# Shaping a nanobody to fit a bacterial cytochrome c

The target is a cytochrome c from Gammaproteobacteria, one of a family of heme proteins that carry electrons. The binding site consists mostly of loops, with a short stretch of helix.

Target sequence: MNKILTLVLTLFGTVLAPTTAWSKDDPAAGAQLYTVHCTACHGANRAGIPPTFPALTDVAKRLQPAQIKEKISKGGGLMPPFSQLSAQEIDNLASYLAK

Starting nanobody (VHH): QVQLVESGGGLVQAGGSLRLSCAASGRTSSILTMGWFRQAPGKEREFVAVVRVSTGSTDYAHSVKGRFTISRDNAKNTVYLQMNSLKPEDTAVYYCAVVTLRSDGGRGLYWGQGTQVTVSS

In silico complex, binder last:
Amino acid sequence: MNKILTLVLTLFGTVLAPTTAWSKDDPAAGAQLYTVHCTACHGANRAGIPPTFPALTDVAKRLQPAQIKEKISKGGGLMPPFSQLSAQEIDNLASYLAK
Amino acid sequence: QVQLVESGGGLVQAGGSLRLSCAASGRTSSILTMGWFRQAPGKEREFVAVVRVSTGSTDYAHSVKGRFTISRDNAKNTVYLQMNSLKPEDTAVYYCAVVTLRSDGGRGLYWGQGTQVTVSS
């Protein structure tokens, strides 16, 4: 805290308040979004229907958070895009999937 | 345990319309979603549209949104794809697919045999 604030002060007027990215994500809200949008193909247990609809139990081991969000927003191959979801909703969904 | 029969494909000029149908039979009470996928020559199969049985909600591939409409007959386990403003890049074999809930709690995936759509310029 103090060293971060000192660093901000030495950067002359760039008060980099920690970009409040800390805990904006809500994985419980993500779980609700998963139930509505994803379980039809990936299952309530995230087991998928391999190989066609892959399991998502290990998705955070395979993809970085940004890649997960891109896949949700843009889709690809057999997966639909979810362009109706807001950026916050996609963040929440990605945080659920990281668990 | 689910059989799917597609129909409605054919040859159409660019700008035209087609309506695909897919009738499901067998253990249709277990169907959770119905959808359309397509495969162009030399390409991998790709998502087109899906409808969720319980909510009626839909999703579309970006390339078809606004031109294609998926709908379902609420009584007969038949899904339709209304394709408007067709383009040559829509040329593909169109496959119906359903996802089912199995008795063991898992999911089943069933495919139709496909129907050819050819859009001439």

All structures and binding effects here are computed, not measured. Residues are numbered sequentially along each chain, without an antibody numbering scheme.

At the start, the nanobody's framework residues Phe37, Arg45 and Phe47 gather around target Leu78. Its third binding loop, CDR3, lies against target Ile49, Thr52 and Phe53. Each step is built on the best design so far and compared with it.

## 1. What happens on changing leucine 32 to isoleucine?

Leu32, in CDR1, has no steady contact with the target. Predicted binding is about the same, and the starting design stays. Isoleucine makes no lasting contact either, which probably explains the tie.

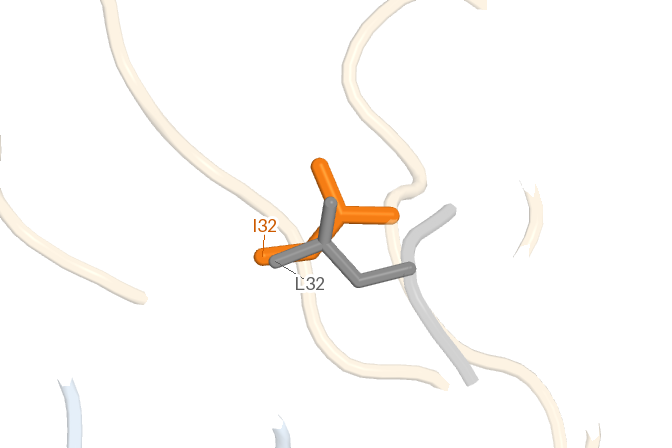
Leucine 32 to isoleucine, with the old side chain gray and the new one orange; target residues, blue in other close-ups, are too distant to appear. Dashes in these pictures mark polar contacts in a single prediction; the text counts only contacts that most of the models share.

## 2. What does changing arginine 107 to valine do?

Arg107, in CDR3, rests against target Ile49. The variant is predicted to bind more tightly and becomes the best design so far.

Valine keeps that contact. Binder Gly105 gains a backbone hydrogen bond with target Ala44, while binder Val99 loses its contact with Ile49. A compact, nonpolar side chain probably suits the oily Ile49 better than a long, charged one.

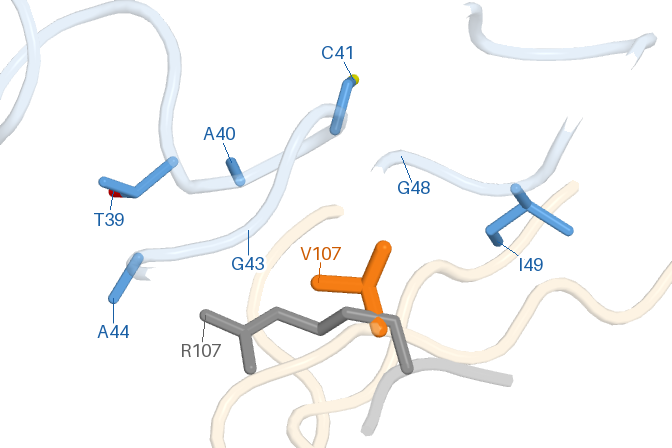
Arginine 107 to valine, near target Gly43, Ala44 and Ile49.

## 3. How does leucine 109 to phenylalanine fare?

Leu109, in CDR3, nestles against target Ile49, Thr52 and Phe53. The change is predicted to impair binding severely and is dropped. The variant cannot be placed on the target with confidence. Both side chains are hydrophobic, so the ring's size or flat shape is the likely problem.

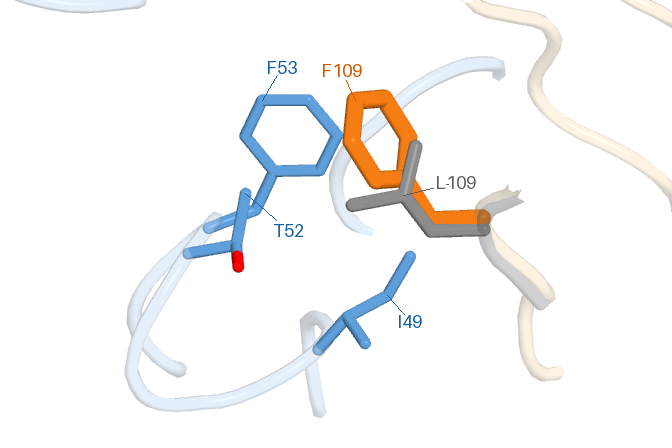
Leucine 109 to phenylalanine, beside target Ile49, Thr52 and Phe53.

## 4. What follows from glycine 105 to proline, glycine 106 to valine and glycine 108 to proline?

In CDR3, Gly105 makes the backbone bond to target Ala44, while Gly106 and Gly108 graze target Asn45 and Ile49, respectively. The variant comes out far behind in the prediction and is discarded.

No reliable bound structure emerges. Glycine allows backbone angles that proline and valine resist, so the loop may lose its shape, though no single change can be blamed.

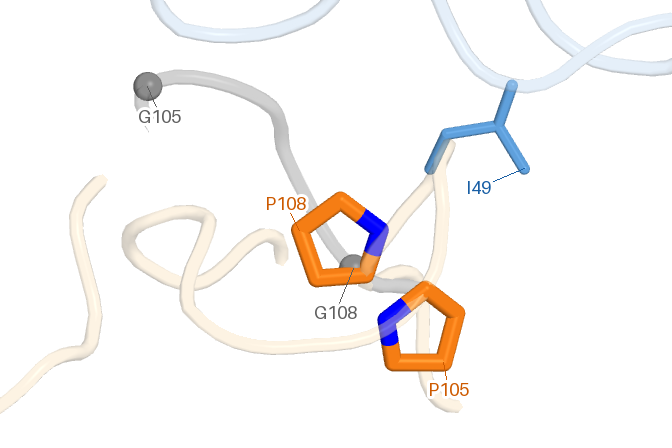
Glycines 105 and 108 to proline, laid onto the earlier design's pose near target Ile49.

## 5. What is the effect of glycine 106 to leucine?

Gly106 only brushes target Asn45. This variant is predicted to bind more weakly, so glycine stays.

Leucine merely skims target Asn45 and Ala47. Binder His62 gains contact with target Pro81, but the bond from Gly105 to target Ala44 disappears. The added bulk may disturb the loop while burying little surface.

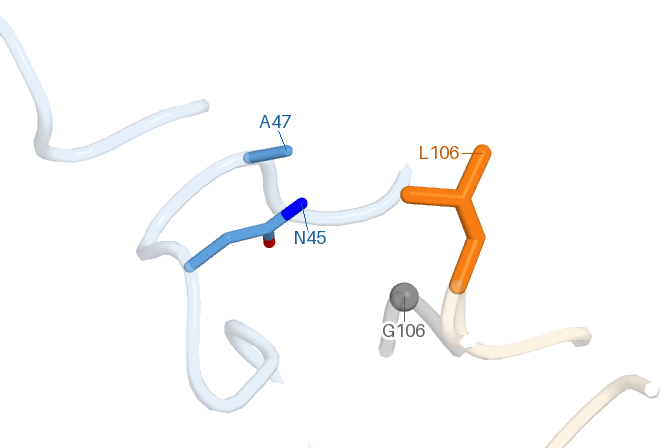
Glycine 106 to leucine, near target Asn45 and Ala47.

## 6. What about valine 99 to isoleucine, glycine 105 to tyrosine and leucine 109 to aspartate?

Within CDR3, Val99 leans on target Phe53, Gly105 bonds to target Ala44, and Leu109 covers target Ile49, Thr52 and Phe53. The changes are predicted to destabilize the complex greatly, and none is kept.

The binding position becomes uncertain. Placing aspartate's charge against a largely nonpolar patch is a plausible cause, but this step does not isolate it.

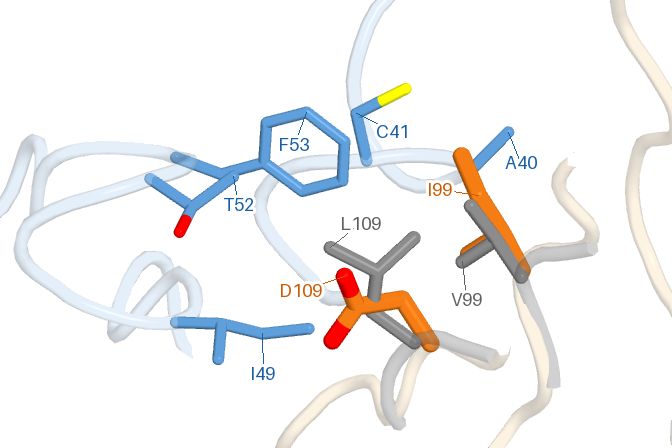
Leucine 109 to aspartate and valine 99 to isoleucine, laid onto the earlier pose near target Ile49, Thr52 and Phe53.

## 7. How do glycine 105 to leucine, glycine 106 to serine and valine 107 to threonine combine?

The old residues meet target Ala44, Asn45 and Ile49, respectively, with Gly106 touching only lightly. The combination is inferior by the score and is set aside. It yields no trustworthy contacts to inspect. Reduced loop flexibility or added polarity beside Ile49 could be responsible.

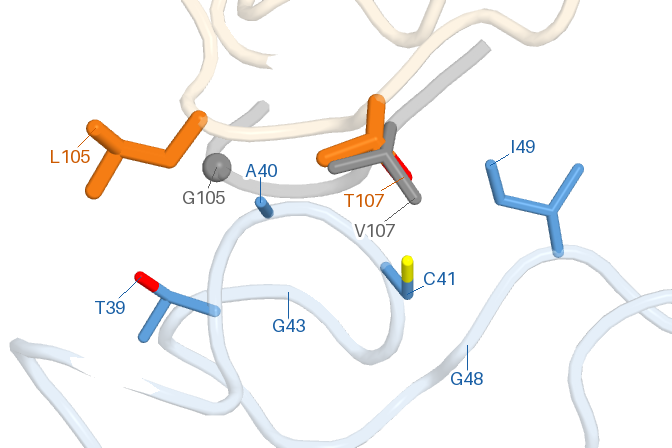
Valine 107 to threonine and glycine 105 to leucine, with target Gly43, Gly48 and Ile49.

## 8. What does valine 107 to threonine do alone?

Val107 sits against target Ile49. The change is predicted to impair binding, and valine remains.

The variant's placement is unreliable. Threonine has nearly valine's shape but replaces a methyl group with a hydroxyl, which suggests that this spot prefers a nonpolar surface.

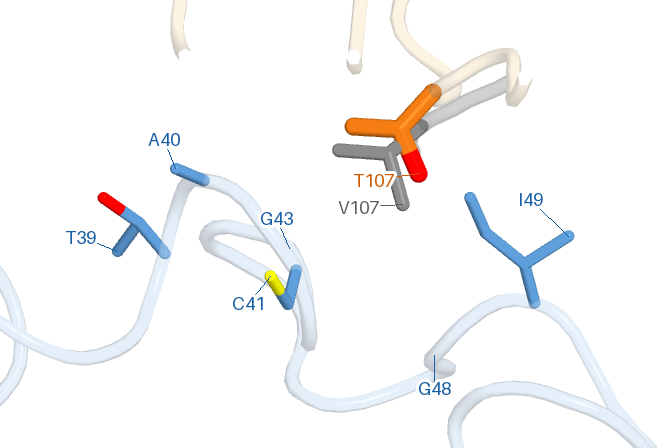
Valine 107 to threonine, near target Gly43, Gly48 and Ile49.

## 9. What does leucine 32 to isoleucine do in the current design?

With Val107 in place, Leu32 touches target Ala40. The variant comes out ahead in the prediction and becomes the best design so far.

Ile32 keeps that contact, and neighboring Thr33 also settles against Ala40. The same change was neutral in step 1, probably because residue 32 did not then engage the target. The value of a change can depend on the rest of the design.

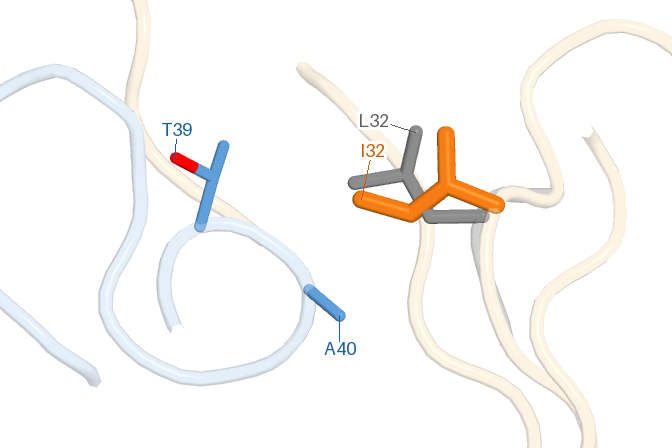
Leucine 32 to isoleucine, beside target Thr39 and Ala40.

## 10. What comes of valine 99 to alanine, glycine 106 to leucine and leucine 109 to tyrosine?

Val99 lightly touches target Ala40 and Phe53, Gly106 grazes target Asn45, and Leu109 lies on target Ile49, Thr52 and Phe53. The variant is predicted to bind far more weakly and is dropped.

No dependable arrangement is found. The result echoes the ring at 109 in step 3 and the leucine at 106 in step 5, although each change's share is unknown.

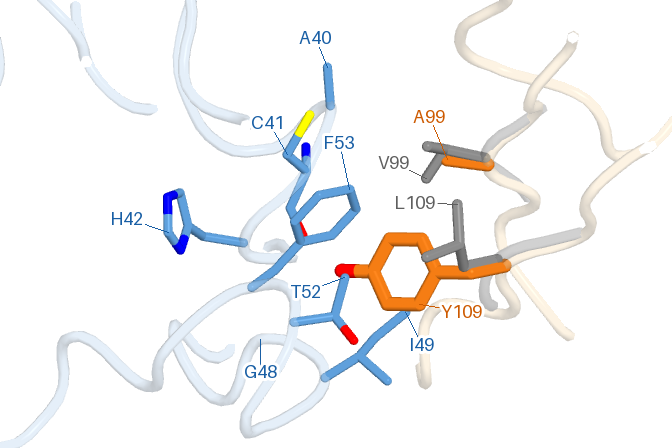
Leucine 109 to tyrosine and valine 99 to alanine, laid onto the earlier pose near target Ala40, Ile49, Thr52 and Phe53.

## 11. What about isoleucine 32 to phenylalanine, glycine 105 to asparagine and valine 107 to leucine?

Ile32 contacts target Ala40, Gly105 now makes backbone hydrogen bonds with target Ala44 and Asn45, and Val107 contacts target Ile49. The changes are predicted to stabilize the complex greatly, and all three are carried forward.

Phe32 spans target Thr39 and Ala40, while Leu107 reaches target Gly43 as well as Ile49. Binder Phe37 and Val99 regain contact with target Phe53 and Ile49, respectively. Asn105 gives up the backbone bonds and only brushes target Asn45. Broader nonpolar packing may outweigh the lost bonds, but the credit belongs to the set.

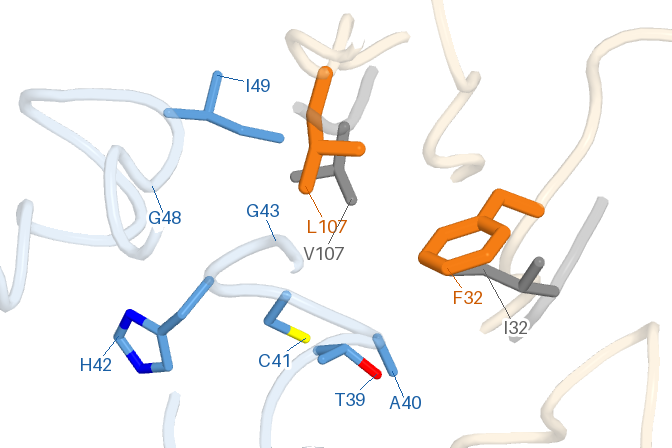
Valine 107 to leucine and isoleucine 32 to phenylalanine, with target Thr39, Ala40, Gly43 and Ile49.

## 12. How does phenylalanine 32 to leucine fare?

Phe32 lies across target Thr39 and Ala40. Leucine comes out behind in the prediction, so phenylalanine stays.

Leu32 holds no steady contact, and binder Phe37 parts from target Phe53. This single change supports a role for the ring, which probably reaches a surface that leucine cannot reliably cover.

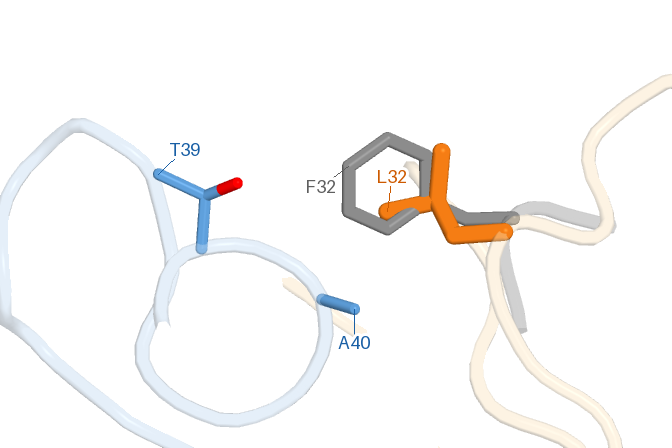
Phenylalanine 32 to leucine, near target Thr39 and Ala40.

## 13. What is the effect of leucine 101 to isoleucine?

Leu101, in CDR3, makes no sustained contact with the target. Predicted binding is essentially unchanged, and leucine is retained. Isoleucine also stays clear of the target, so its different branching probably matters little.

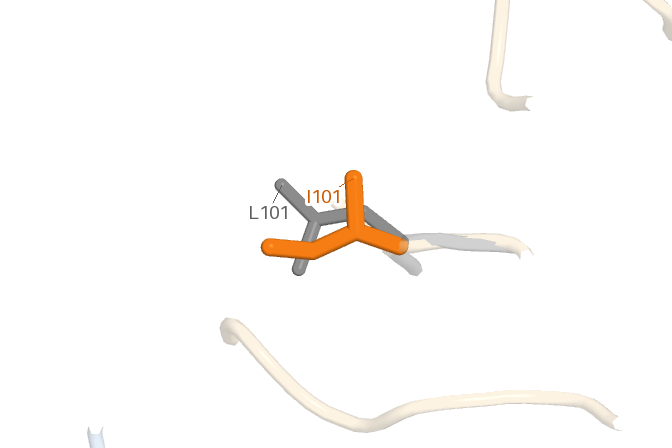
Leucine 101 to isoleucine, with no target residue close enough to draw.

## 14. What happens on changing leucine 107 to asparagine?

Leu107 fits against target Gly43 and Ile49. The variant is far inferior by the score and is not kept.

Asn107 still touches Ile49 and forms hydrogen bonds with target Asn45 and the backbone of target Gly48. Binder Asn105 also gains a bond to Asn45. However, binder Phe32 shifts from target Thr39 to Gly43, and binder Phe47 and His62 lose contact with target Met79 and Pro81, respectively. Polar groups must shed water to pair up, so the new bonds probably fail to repay the lost packing.

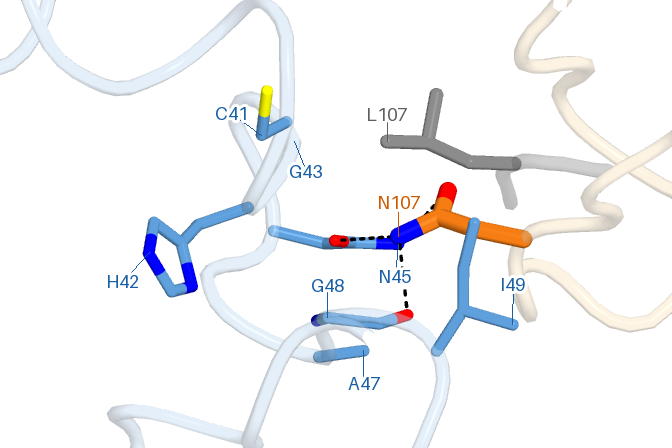
Leucine 107 to asparagine, among target Gly43, Asn45, Gly48 and Ile49.

## 15. What does leucine 107 to phenylalanine do?

The starting point is again Leu107 against target Gly43 and Ile49. The change is predicted to impair binding sharply, so leucine stays. No convincing bound arrangement results. The ring may be too bulky for this space, suggesting that hydrophobicity alone is not enough.

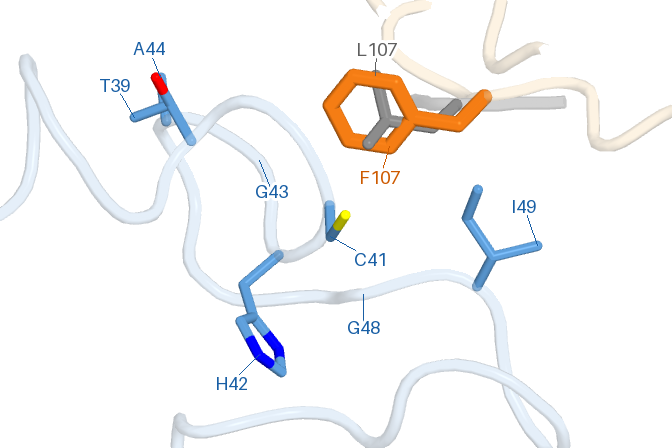
Leucine 107 to phenylalanine, near target Gly43, Ala44 and Ile49.

## 16. What follows from arginine 52 to methionine?

Binder Arg52, in CDR2, forms hydrogen bonds to the backbone of target Val36 and His37 and rests on target Ala40. The variant is predicted to bind much more weakly, and arginine is kept.

Methionine preserves the Ala40 contact but makes neither bond, and binder Phe47 loses contact with target Met79. Arginine probably supplies hydrogen bond donors to exposed carbonyls at the helix end, which methionine cannot do.

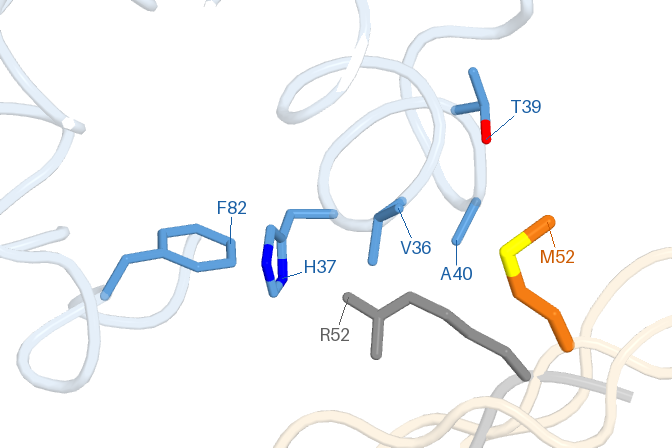
Arginine 52 to methionine, beside target Val36, His37 and Ala40.

## The final design and what this target wants

The best design overall comes from step 11 and is predicted to bind far more tightly than the start, with a confidently modelled interface. Its net changes are leucine 32 to phenylalanine, glycine 105 to asparagine and arginine 107 to leucine.

Final sequence: QVQLVESGGGLVQAGGSLRLSCAASGRTSSIFTMGWFRQAPGKEREFVAVVRVSTGSTDYAHSVKGRFTISRDNAKNTVYLQMNSLKPEDTAVYYCAVVTLRSDNGLGLYWGQGTQVTVSS

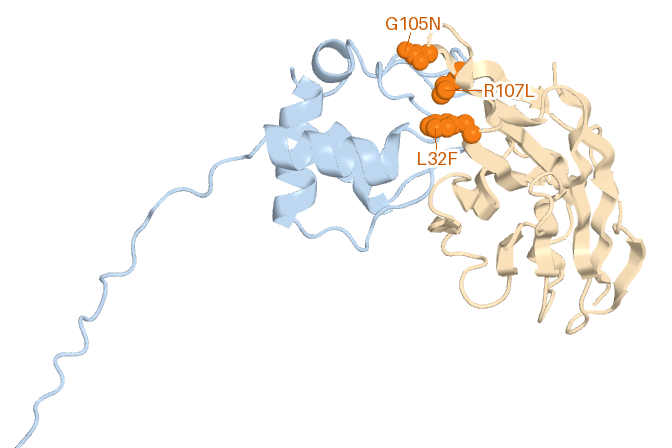
The final complex, with the target pale blue, the binder pale orange and side chains that differ from the start as orange spheres.

The predictions favor medium-sized aliphatic side chains around target Ile49, with leucine at binder positions 107 and 109 and Val99 alongside. At the target's helix end, they favor phenylalanine at binder position 32 over target Thr39 and Ala40, and arginine at 52 for hydrogen bonds to the backbone. Binder Phe37, Arg45 and Phe47 form another contact patch around target Leu78, though no step tests them.

The predictions disfavor phenylalanine at 107 or 109, polar or charged residues at 107, leucine in place of Gly106, and loss of the Arg52 bonds. Around Ile49, they reward a close nonpolar fit over extra hydrogen bonds.